Mutating a helical minibinder against the enamine deaminase RidA

The starting design is an 85-residue minibinder that rests its third and fourth helices against helices and an adjoining loop of its target, the enamine deaminase RidA from Chloroflexota. Every structure and binding outcome described here comes from a computational prediction, and none has been measured.

Target sequence: MIERINPFSFGAFGHYSQGIKIDLGVKTMVLVAGQLAINEDSSPFAPGDFTAQTHFIFERISTVLEASGATLEDVVKALVFITDASRYKEVSDVRNQYFEKARPASAVVEISDTIIEGCNVEIEVMAMIDNP

Starting design: GLEEIKEELEELDEAIEEGEDQEEIFEMMQEIAEMMEEEDIEDAKPFLELIKRLSPKDLSKSDLKSFALMMYEAFQRQVRRAAKQ

In silico complex, binder last:
């Protein structure tokens, strides 16, 4: 069974889900779409501030995970996209705070731009939880 | 306790909507984050760190609303976890 999770009324523009919950039997897999630091009015949150944007993104990921029955401790895979690799430490320091317990498989990749100008960081995650 | 934090978060949202002074809004945010930390809300520390490094003049009204929403969502997650106990 596949369940689509969309806890935010904003930031989910187009034909995709903020979260996908897949019941695999003994486990459930949760996929969280790439999150951007984007305000309710579609403006970028704190443009150019990689640290603040990364915090924003993790808080959004937490909300999608909780709506799916998971938490950040359940994350097993994370992909981090940044628009400027020289700012890696600012992003990775925040990521390490949020993943202190989960310690997922992770990659950080430099890209030219995110889909929204002024959004410098984008993060997608996969979590796994045990079924009752 | 948690009810006081909820009321303060609601007052924060109102202050932002009414266009209160941004220095006062940041002061309110700092006070709320400290209250959250005292109640062992695990996510309070990042907000305290962000408040120390952010300046009101560098943030739009939309940024402030998003920040307040992040604090509220972190609080609500903790309330939901406590209710399951």
């Amino acid at each position: 069974m596949i369940e689509r999770i969309n806890p935010f009324s904003f930031g989910a523009f187009g034909h995709y889900s903020q979260g996908i919950k897949i019941d695999l039997g003994v486990k459930t897999m949760v996929l969280v779409a790439g999150q951007l630091a984007i305000n309710e009015d579609s403006s970028p949150f704190a443009p150019g501030d990689f640290t603040a944007q990364t915090h924003f993104i993790f808080e959004r990921i937490s909300t999608v995970l909780e709506a799916s029955g998971a938490t950040l401790e359940d994350v097993v895979k994370a992909l981090v996209f940044i628009t400027d690799a020289s700012r890696y430490k600012e992003v990775s320091d925040v990521r390490n705070q949020y993943f202190e317990k989960a310690r997922p498989a992770s990659a950080v990749v430099e890209i030219s731009d995110t889909i929204i100008e002024g959004c410098n960081v984008e993060i997608e995650v996969m979590a796994m939880i045990d079924n009752p | 306790g948690l009810e006081e934090i909820k009321e303060e978060l609601e007052e924060l949202d109102e202050a932002i909507e009414e266009g209160e002074d941004q220095e006062e809004i940041f002061e309110m945010m700092q006070e709320i984050a400290e209250m959250m930390e005292e109640e062992d809300i695990e996510d309070a520390k990042p907000f305290l760190e962000l408040i120390k490094r952010l300046s009101p003049k560098d943030l739009s009204k939309s940024d402030l609303k998003s920040f307040a929403l992040m604090m509220y969502e972190a609080f609500q997650r903790q309330v939901r976890r406590a209710a399951k106990q």

On binder helix 3, Pro46 touches target His55 and Tyr98, Phe47 lies against target Glu59, Leu50 against target Ala52 and His55, and Arg53 against target Thr51. On helix 4, Ser62, Asp63 and Ser66 form hydrogen bonds to the target loop that runs from Asn39 to Ala46. Binder Met70 covers target Phe45, Phe56 and Glu59, while binder Arg77 and Arg81 form salt bridges with target Glu59 and Glu66, respectively. Each variant is compared with its parent sequence, the best design up to that point.

The first variant, p.Arg53Lys/p.Ser62His/p.Ser66Tyr, scores far below the starting design. In the parent, binder Ser62 hydrogen-bonds to target Asp41, and Ser66 hydrogen-bonds to target Asn39 while nestling against Phe45 and Phe56. Rings may be too bulky for sites that serines fill so close to the target. However, the variant cannot be placed reliably, so its contacts are unknown and no single mutation can be blamed.

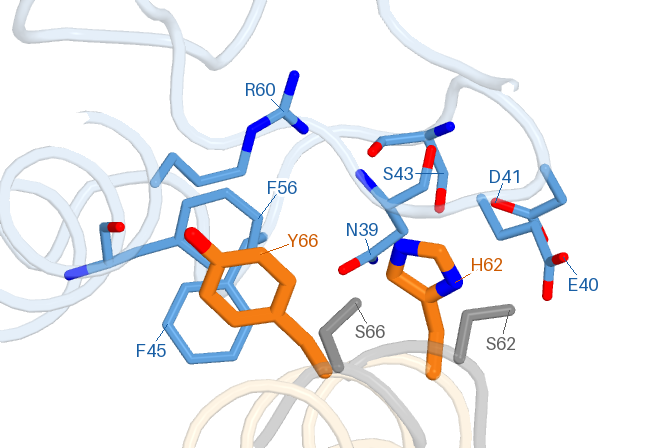
Mutations p.Ser66Tyr and p.Ser62His are laid onto the parent's pose, with old side chains in gray, new ones in orange and target residues, including Asn39, Asp41, Phe45 and Phe56, in blue. In every panel, a dashed line is a polar contact in that particular model; the text goes by what most predictions agree on, which may be fewer bonds.

With p.Arg53Lys/p.Asp63Tyr, there is a large predicted loss. Binder Asp63 normally lies against target Phe45 and hydrogen-bonds to both Asn39 and the backbone of Ala46. Tyrosine is unlikely to reproduce the geometry of that short carboxylate, although no dependable pose is available to show it. Since p.Arg53Lys appears in both variants so far, it could also contribute.

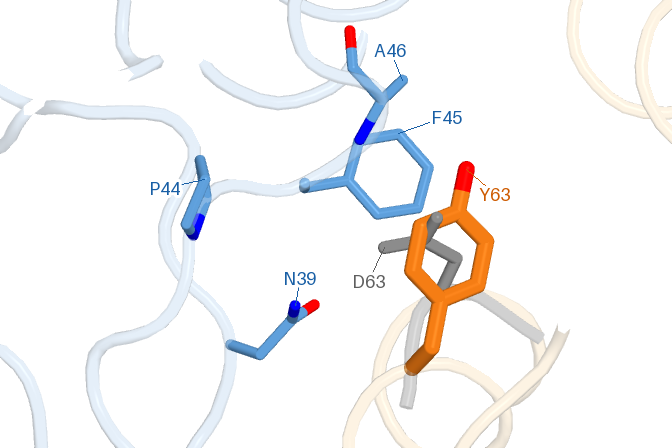
Mutation p.Asp63Tyr is shown with target Asn39, Pro44, Phe45 and Ala46.

The pair p.Asp63Asn/p.Arg77Asn is predicted to be strongly deleterious. Besides pairing with target Glu59, the parent's Arg77 hydrogen-bonds to target Thr63 and lies along target Ser62 and Glu66. Asparagine has neither its reach nor its charge, and at position 63 it replaces an accepting oxygen with a donating group. Two polar anchors may thus weaken at once, and the binder's placement becomes uncertain.

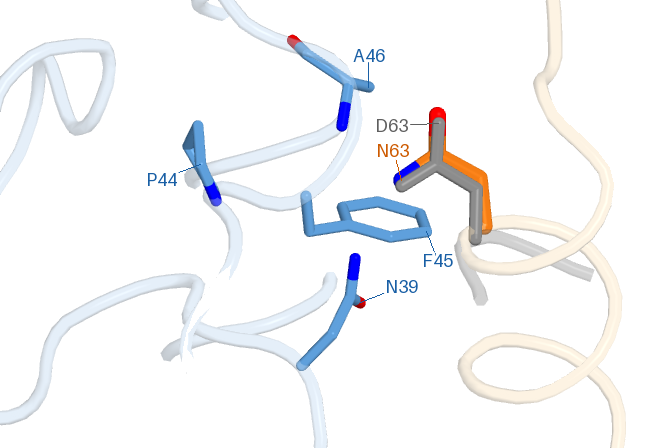
Mutation p.Asp63Asn is laid onto the parent's pose beside target Asn39, Phe45 and Ala46.

Next, p.Phe47Leu/p.Arg53Glu/p.Arg77Ala scores far below the parent sequence. No trustworthy pose emerges, but alanine cannot supply the polar contacts of Arg77. The variant also removes the ring that rests on target Glu59 and reverses the charge beside target Thr51, so any of the three mutations may matter.

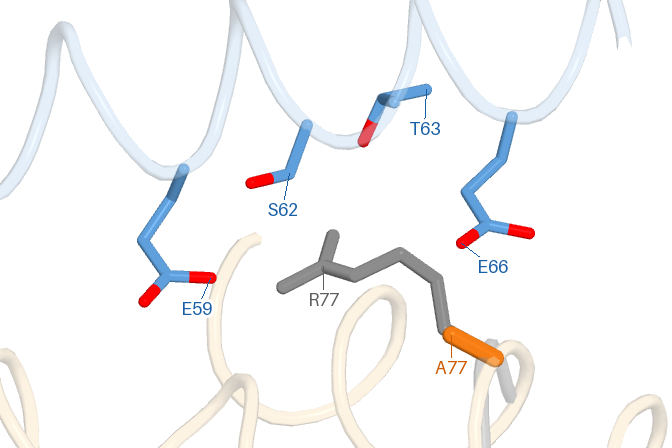
Mutation p.Arg77Ala is laid onto the parent's pose near target Glu59, Ser62, Thr63 and Glu66.

Variant p.Asp43Asn/p.Met70Gly/p.Arg81Lys gives a predicted loss. None of the new residues keeps a steady contact with the target. Glycine gives up methionine's cover of target Phe45 and Phe56 and also tends to destabilize helices. Lys81 drops the salt bridge to target Glu66, which binder Arg80 takes over. Asn43 removes a negative charge near target Glu59, but any benefit appears to be outweighed.

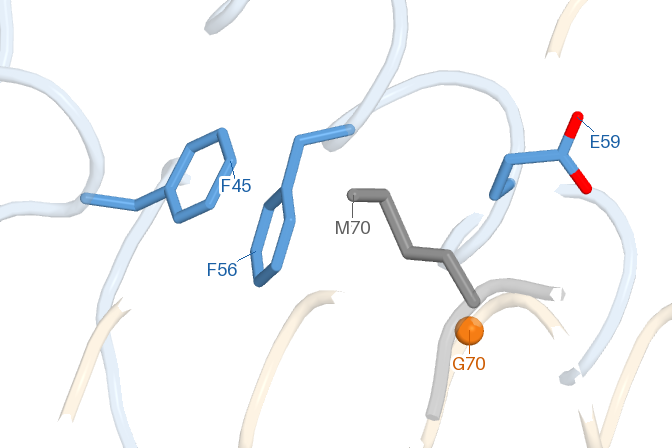
Mutation p.Met70Gly is shown with target Phe45, Phe56 and Glu59.

Variant p.Ile41Leu/p.Pro46His gives a predicted gain and becomes the parent sequence. His46 keeps proline's contacts with target His55 and Tyr98, and it also reaches target Gln97 and hydrogen-bonds to it, which a proline side chain cannot do. Binder loop position 41 has no steady target contact before or after. Histidine is therefore the likelier contributor, though the two mutations are not tested separately. Binder Asp43 also settles against target Glu59.

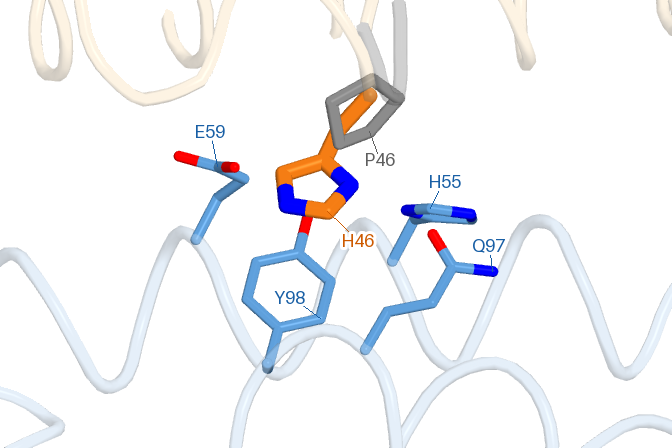
Mutation p.Pro46His appears among target His55, Glu59, Gln97 and Tyr98.

On this new parent, p.Glu49His/p.Leu50Ser/p.Asp63Glu/p.Arg81Met is predicted to be highly deleterious. Binder Glu49 only grazes target His55 and Gln97, but the other positions have clearer roles. Serine offers less nonpolar surface than leucine to target Ala52 and His55, glutamate lengthens the side chain that holds the target loop, and methionine cannot form a salt bridge with target Glu66. These remain possible causes, as the variant has no reliable pose.

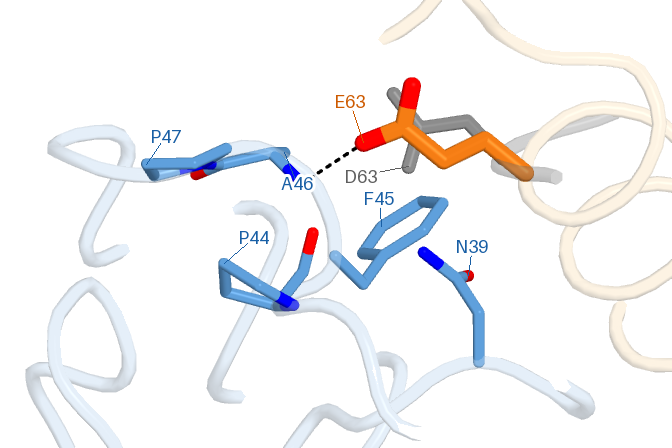
Mutation p.Asp63Glu is drawn beside target Asn39 and Pro44 through Pro47.

The combination p.Glu11Ala/p.Glu49Ser/p.Glu73Asp/p.Phe75Trp scores above the parent, and all four mutations are carried forward. Binder positions 11, on helix 1, and 75, on helix 4, make no steady target contact in either form. Ser49 loses glutamate's glancing contacts, and Asp73 brushes target Phe8 as well as the Thr63 that Glu73 brushed. The contacts do not explain this gain.

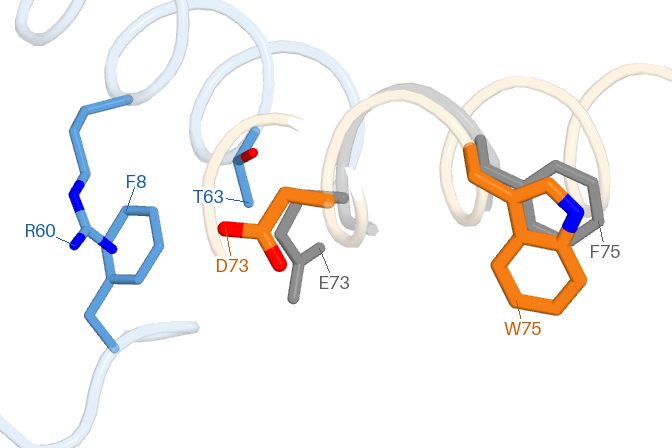
Mutations p.Glu73Asp and p.Phe75Trp are shown with target Phe8, Arg60 and Thr63.

Introducing p.Glu42Lys/p.Ser66Trp/p.Asp73Trp brings a large predicted loss. Lys42 might be expected to relieve repulsion between binder Glu42 and target Glu73, yet the binder no longer finds a well-defined position. Tryptophan at 66 plausibly crowds target Asn39 and Phe56, in keeping with the earlier variant that has tyrosine there. The second tryptophan may add to the crowding.

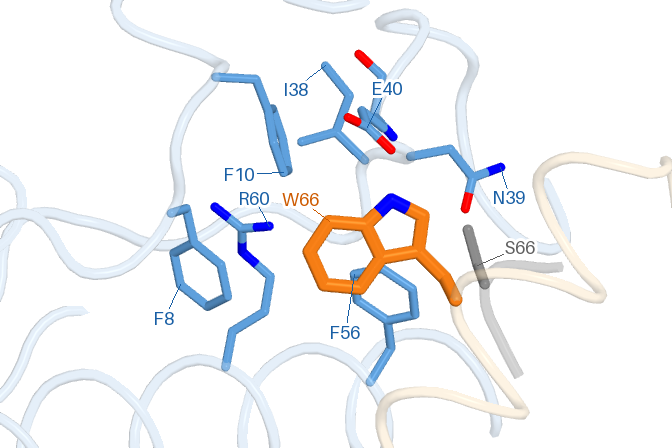
Mutation p.Ser66Trp appears with target Phe8, Phe10, Asn39 and Phe56.

Variant p.Lys45Tyr/p.Phe47Leu scores far below the parent sequence. Before mutation, binder Lys45 just skims target Glu100 and Phe47 rests on target Glu59; afterwards the pose is too uncertain to read. Both variants containing Leu47 fare badly, which suggests that the flat phenyl ring is useful here, though neither isolates that mutation.

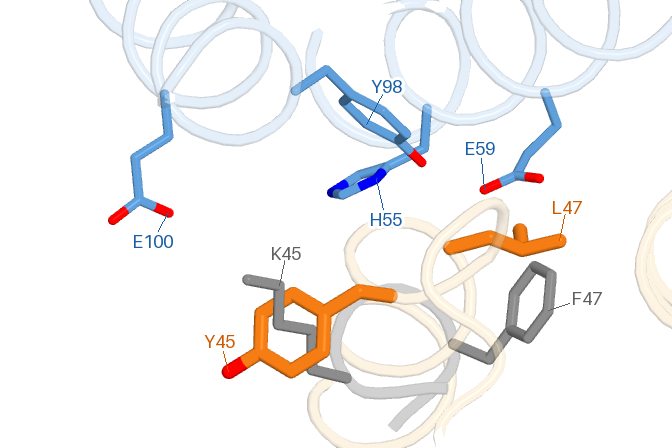
Mutations p.Phe47Leu and p.Lys45Tyr are laid onto the parent's pose near target His55, Glu59, Tyr98 and Glu100.

The set p.Asp13Ala/p.Asp43Glu/p.Ser55Ala is predicted to be beneficial and passes into the parent sequence. Glu43, like aspartate, lies against target Glu59 despite their shared charge, and neither alanine makes a steady target contact. The changes come elsewhere: binder Arg53 now rests on target Asp49, Lys57 forms a salt bridge with that same residue, and Leu54 meets target Ala52, while Ser66 loses touch with target Phe56. Alanine and glutamate favor helices more than the residues they replace, so a steadier helix 3 may explain the added contacts.

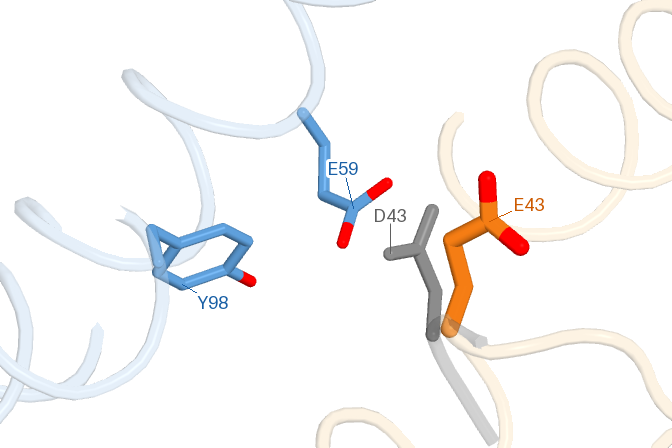
Mutation p.Asp43Glu is shown with target Glu59 and Tyr98.

For p.Leu50Phe/p.Asp63Glu, the predicted loss is large. Phe50 retains the contacts with target Ala52 and His55 and adds Phe45, but binder Leu54 comes away from Ala52. Glu63 still touches target Phe45 and bonds to the Ala46 backbone, yet loses the hydrogen bond to Asn39. An extra methylene preserves the charge but apparently prevents the carboxylate from serving both partners.

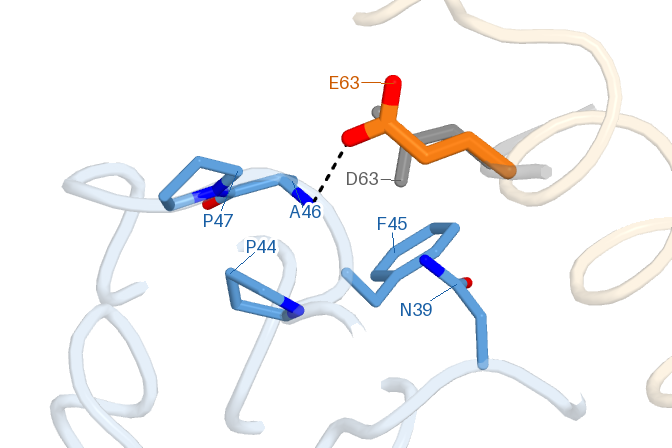
Mutation p.Asp63Glu appears next to target Asn39, Phe45 and Ala46.

Variant p.Lys57Tyr/p.Ser62Thr/p.Asp63Glu scores far below its parent. In the binder loop, Tyr57 only grazes target Asp49, where lysine forms a salt bridge. Thr62 stays against target Asn39 but lacks serine's hydrogen bond to Asp41, and Glu63 again misses Asn39. Binder Met70 also leaves target Phe45, and Arg77 loses a hydrogen bond to the backbone of target Glu59. A contact gained between binder Leu69 and target Phe10 does not seem to compensate.

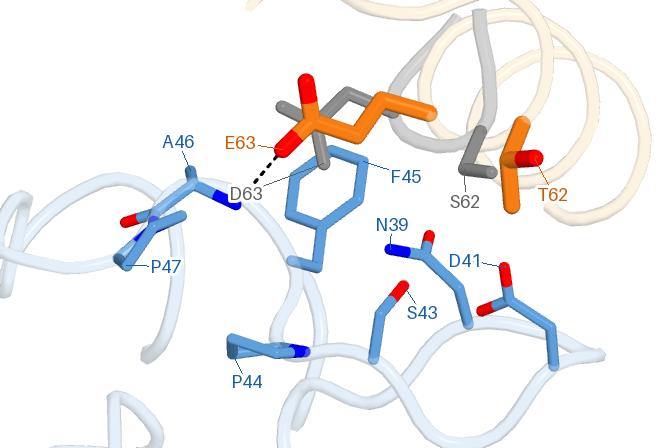
Mutations p.Asp63Glu and p.Ser62Thr are drawn with target Asn39, Asp41, Phe45 and Ala46.

The combination p.Arg53Asp/p.Leu54Met/p.Asp63Glu is predicted to be deleterious. Asp53 puts a negative charge beside target Asp49, with which arginine forms a salt bridge, and Glu63 once more lacks the bond to target Asn39. Met54 keeps the contact with target Ala52 and extends to Phe45. That added packing may be why the loss is smaller than in the other Glu63 variants, but this is not tested alone.

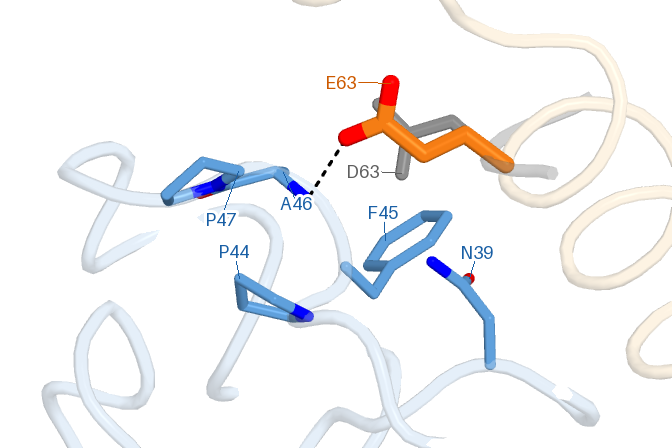
Mutation p.Asp63Glu is shown alongside target Asn39, Pro44, Phe45, Ala46 and Pro47.

With p.Glu43Arg/p.His46Gln/p.Phe47Tyr/p.Leu69Gln, the design scores far below the parent sequence. Locally the contacts look attractive: Arg43 forms a salt bridge and Tyr47 a hydrogen bond with target Glu59, and Gln46 hydrogen-bonds to target Tyr98. Position 69 has no steady target contact in this parent or the variant. However, binder Met70 loses both target Phe45 and Phe56, even as Ser66 regains Phe56. New polar bonds must compete with water and may be a poor exchange for that hydrophobic packing.

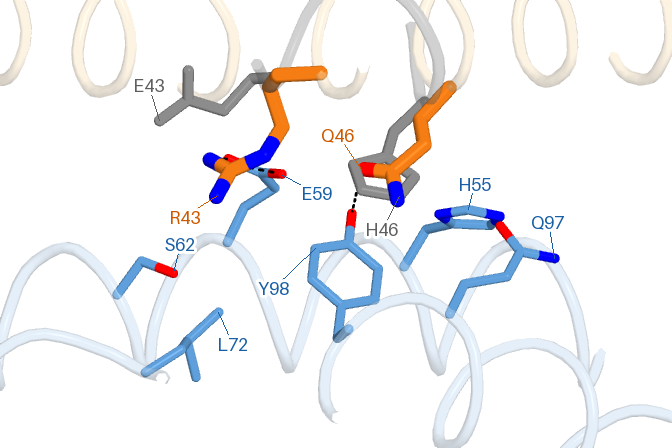
Mutations p.His46Gln and p.Glu43Arg appear with target His55, Glu59, Gln97 and Tyr98.

Variant p.His46Lys/p.Leu69Gln/p.Asp73Glu yields a predicted loss. Lys46 touches target His55 and Tyr98 just as histidine does, Gln69 makes no steady contact, and Glu73 lies more fully against target Phe8. The contacts give no clear reason for the result. A ring may suit the aromatic neighbors of position 46 better than a flexible chain, or p.Leu69Gln, shared with the previous variant, may carry a cost.

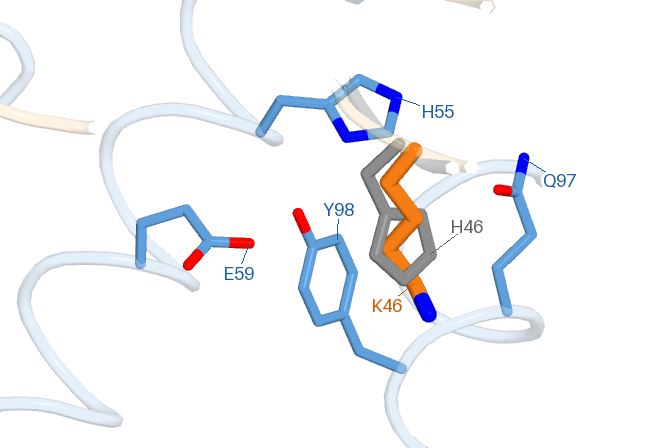
Mutation p.His46Lys is shown among target His55, Glu59, Gln97 and Tyr98.

The best design overall carries p.Glu11Ala/p.Asp13Ala/p.Ile41Leu/p.Asp43Glu/p.Pro46His/p.Glu49Ser/p.Ser55Ala/p.Glu73Asp/p.Phe75Trp. It scores far above the starting design, and its interface is predicted with confidence.

Final design: GLEEIKEELEALAEAIEEGEDQEEIFEMMQEIAEMMEEEDLEEAKHFLSLIKRLAPKDLSKSDLKSFALMMYDAWQRQVRRAAKQ

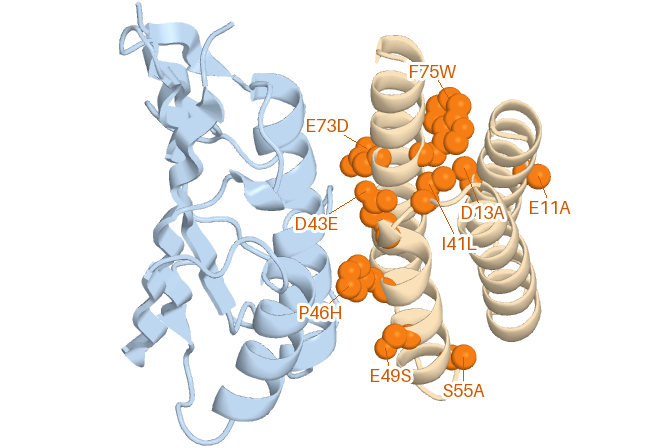
The whole final complex is shown with the target in pale blue, the binder in pale orange and the side chains that differ from the start as orange spheres.

Against this target, the predictions favor short polar side chains where binder helix 4 meets the target loop: Ser62 for target Asp41, Ser66 for target Asn39, and Asp63 for both Asn39 and the Ala46 backbone. Further along, they favor a flexible hydrophobic Met70 over target Phe45 and Phe56, and long, positive Arg77 and Arg81 facing target Glu59 and Glu66. On helix 3 they favor His46 against target His55 and Tyr98, although its bond to Gln97 does not persist in the final design. Binder Phe47 supplies a ring for target Glu59, Leu50 and Leu54 provide nonpolar surface around target Ala52, and Arg53 and the loop residue Lys57 offer positive charge to target Asp49.

Because every variant combines mutations, these preferences are inferences. The predictions disfavor bulky rings at binder positions 62 and 66, replacement of Asp63 even by glutamate or asparagine, leucine at 47, an acid at 53, and shortening of Met70 or Arg77. They favor keeping these anchors intact while changing the interface edge and positions away from the target.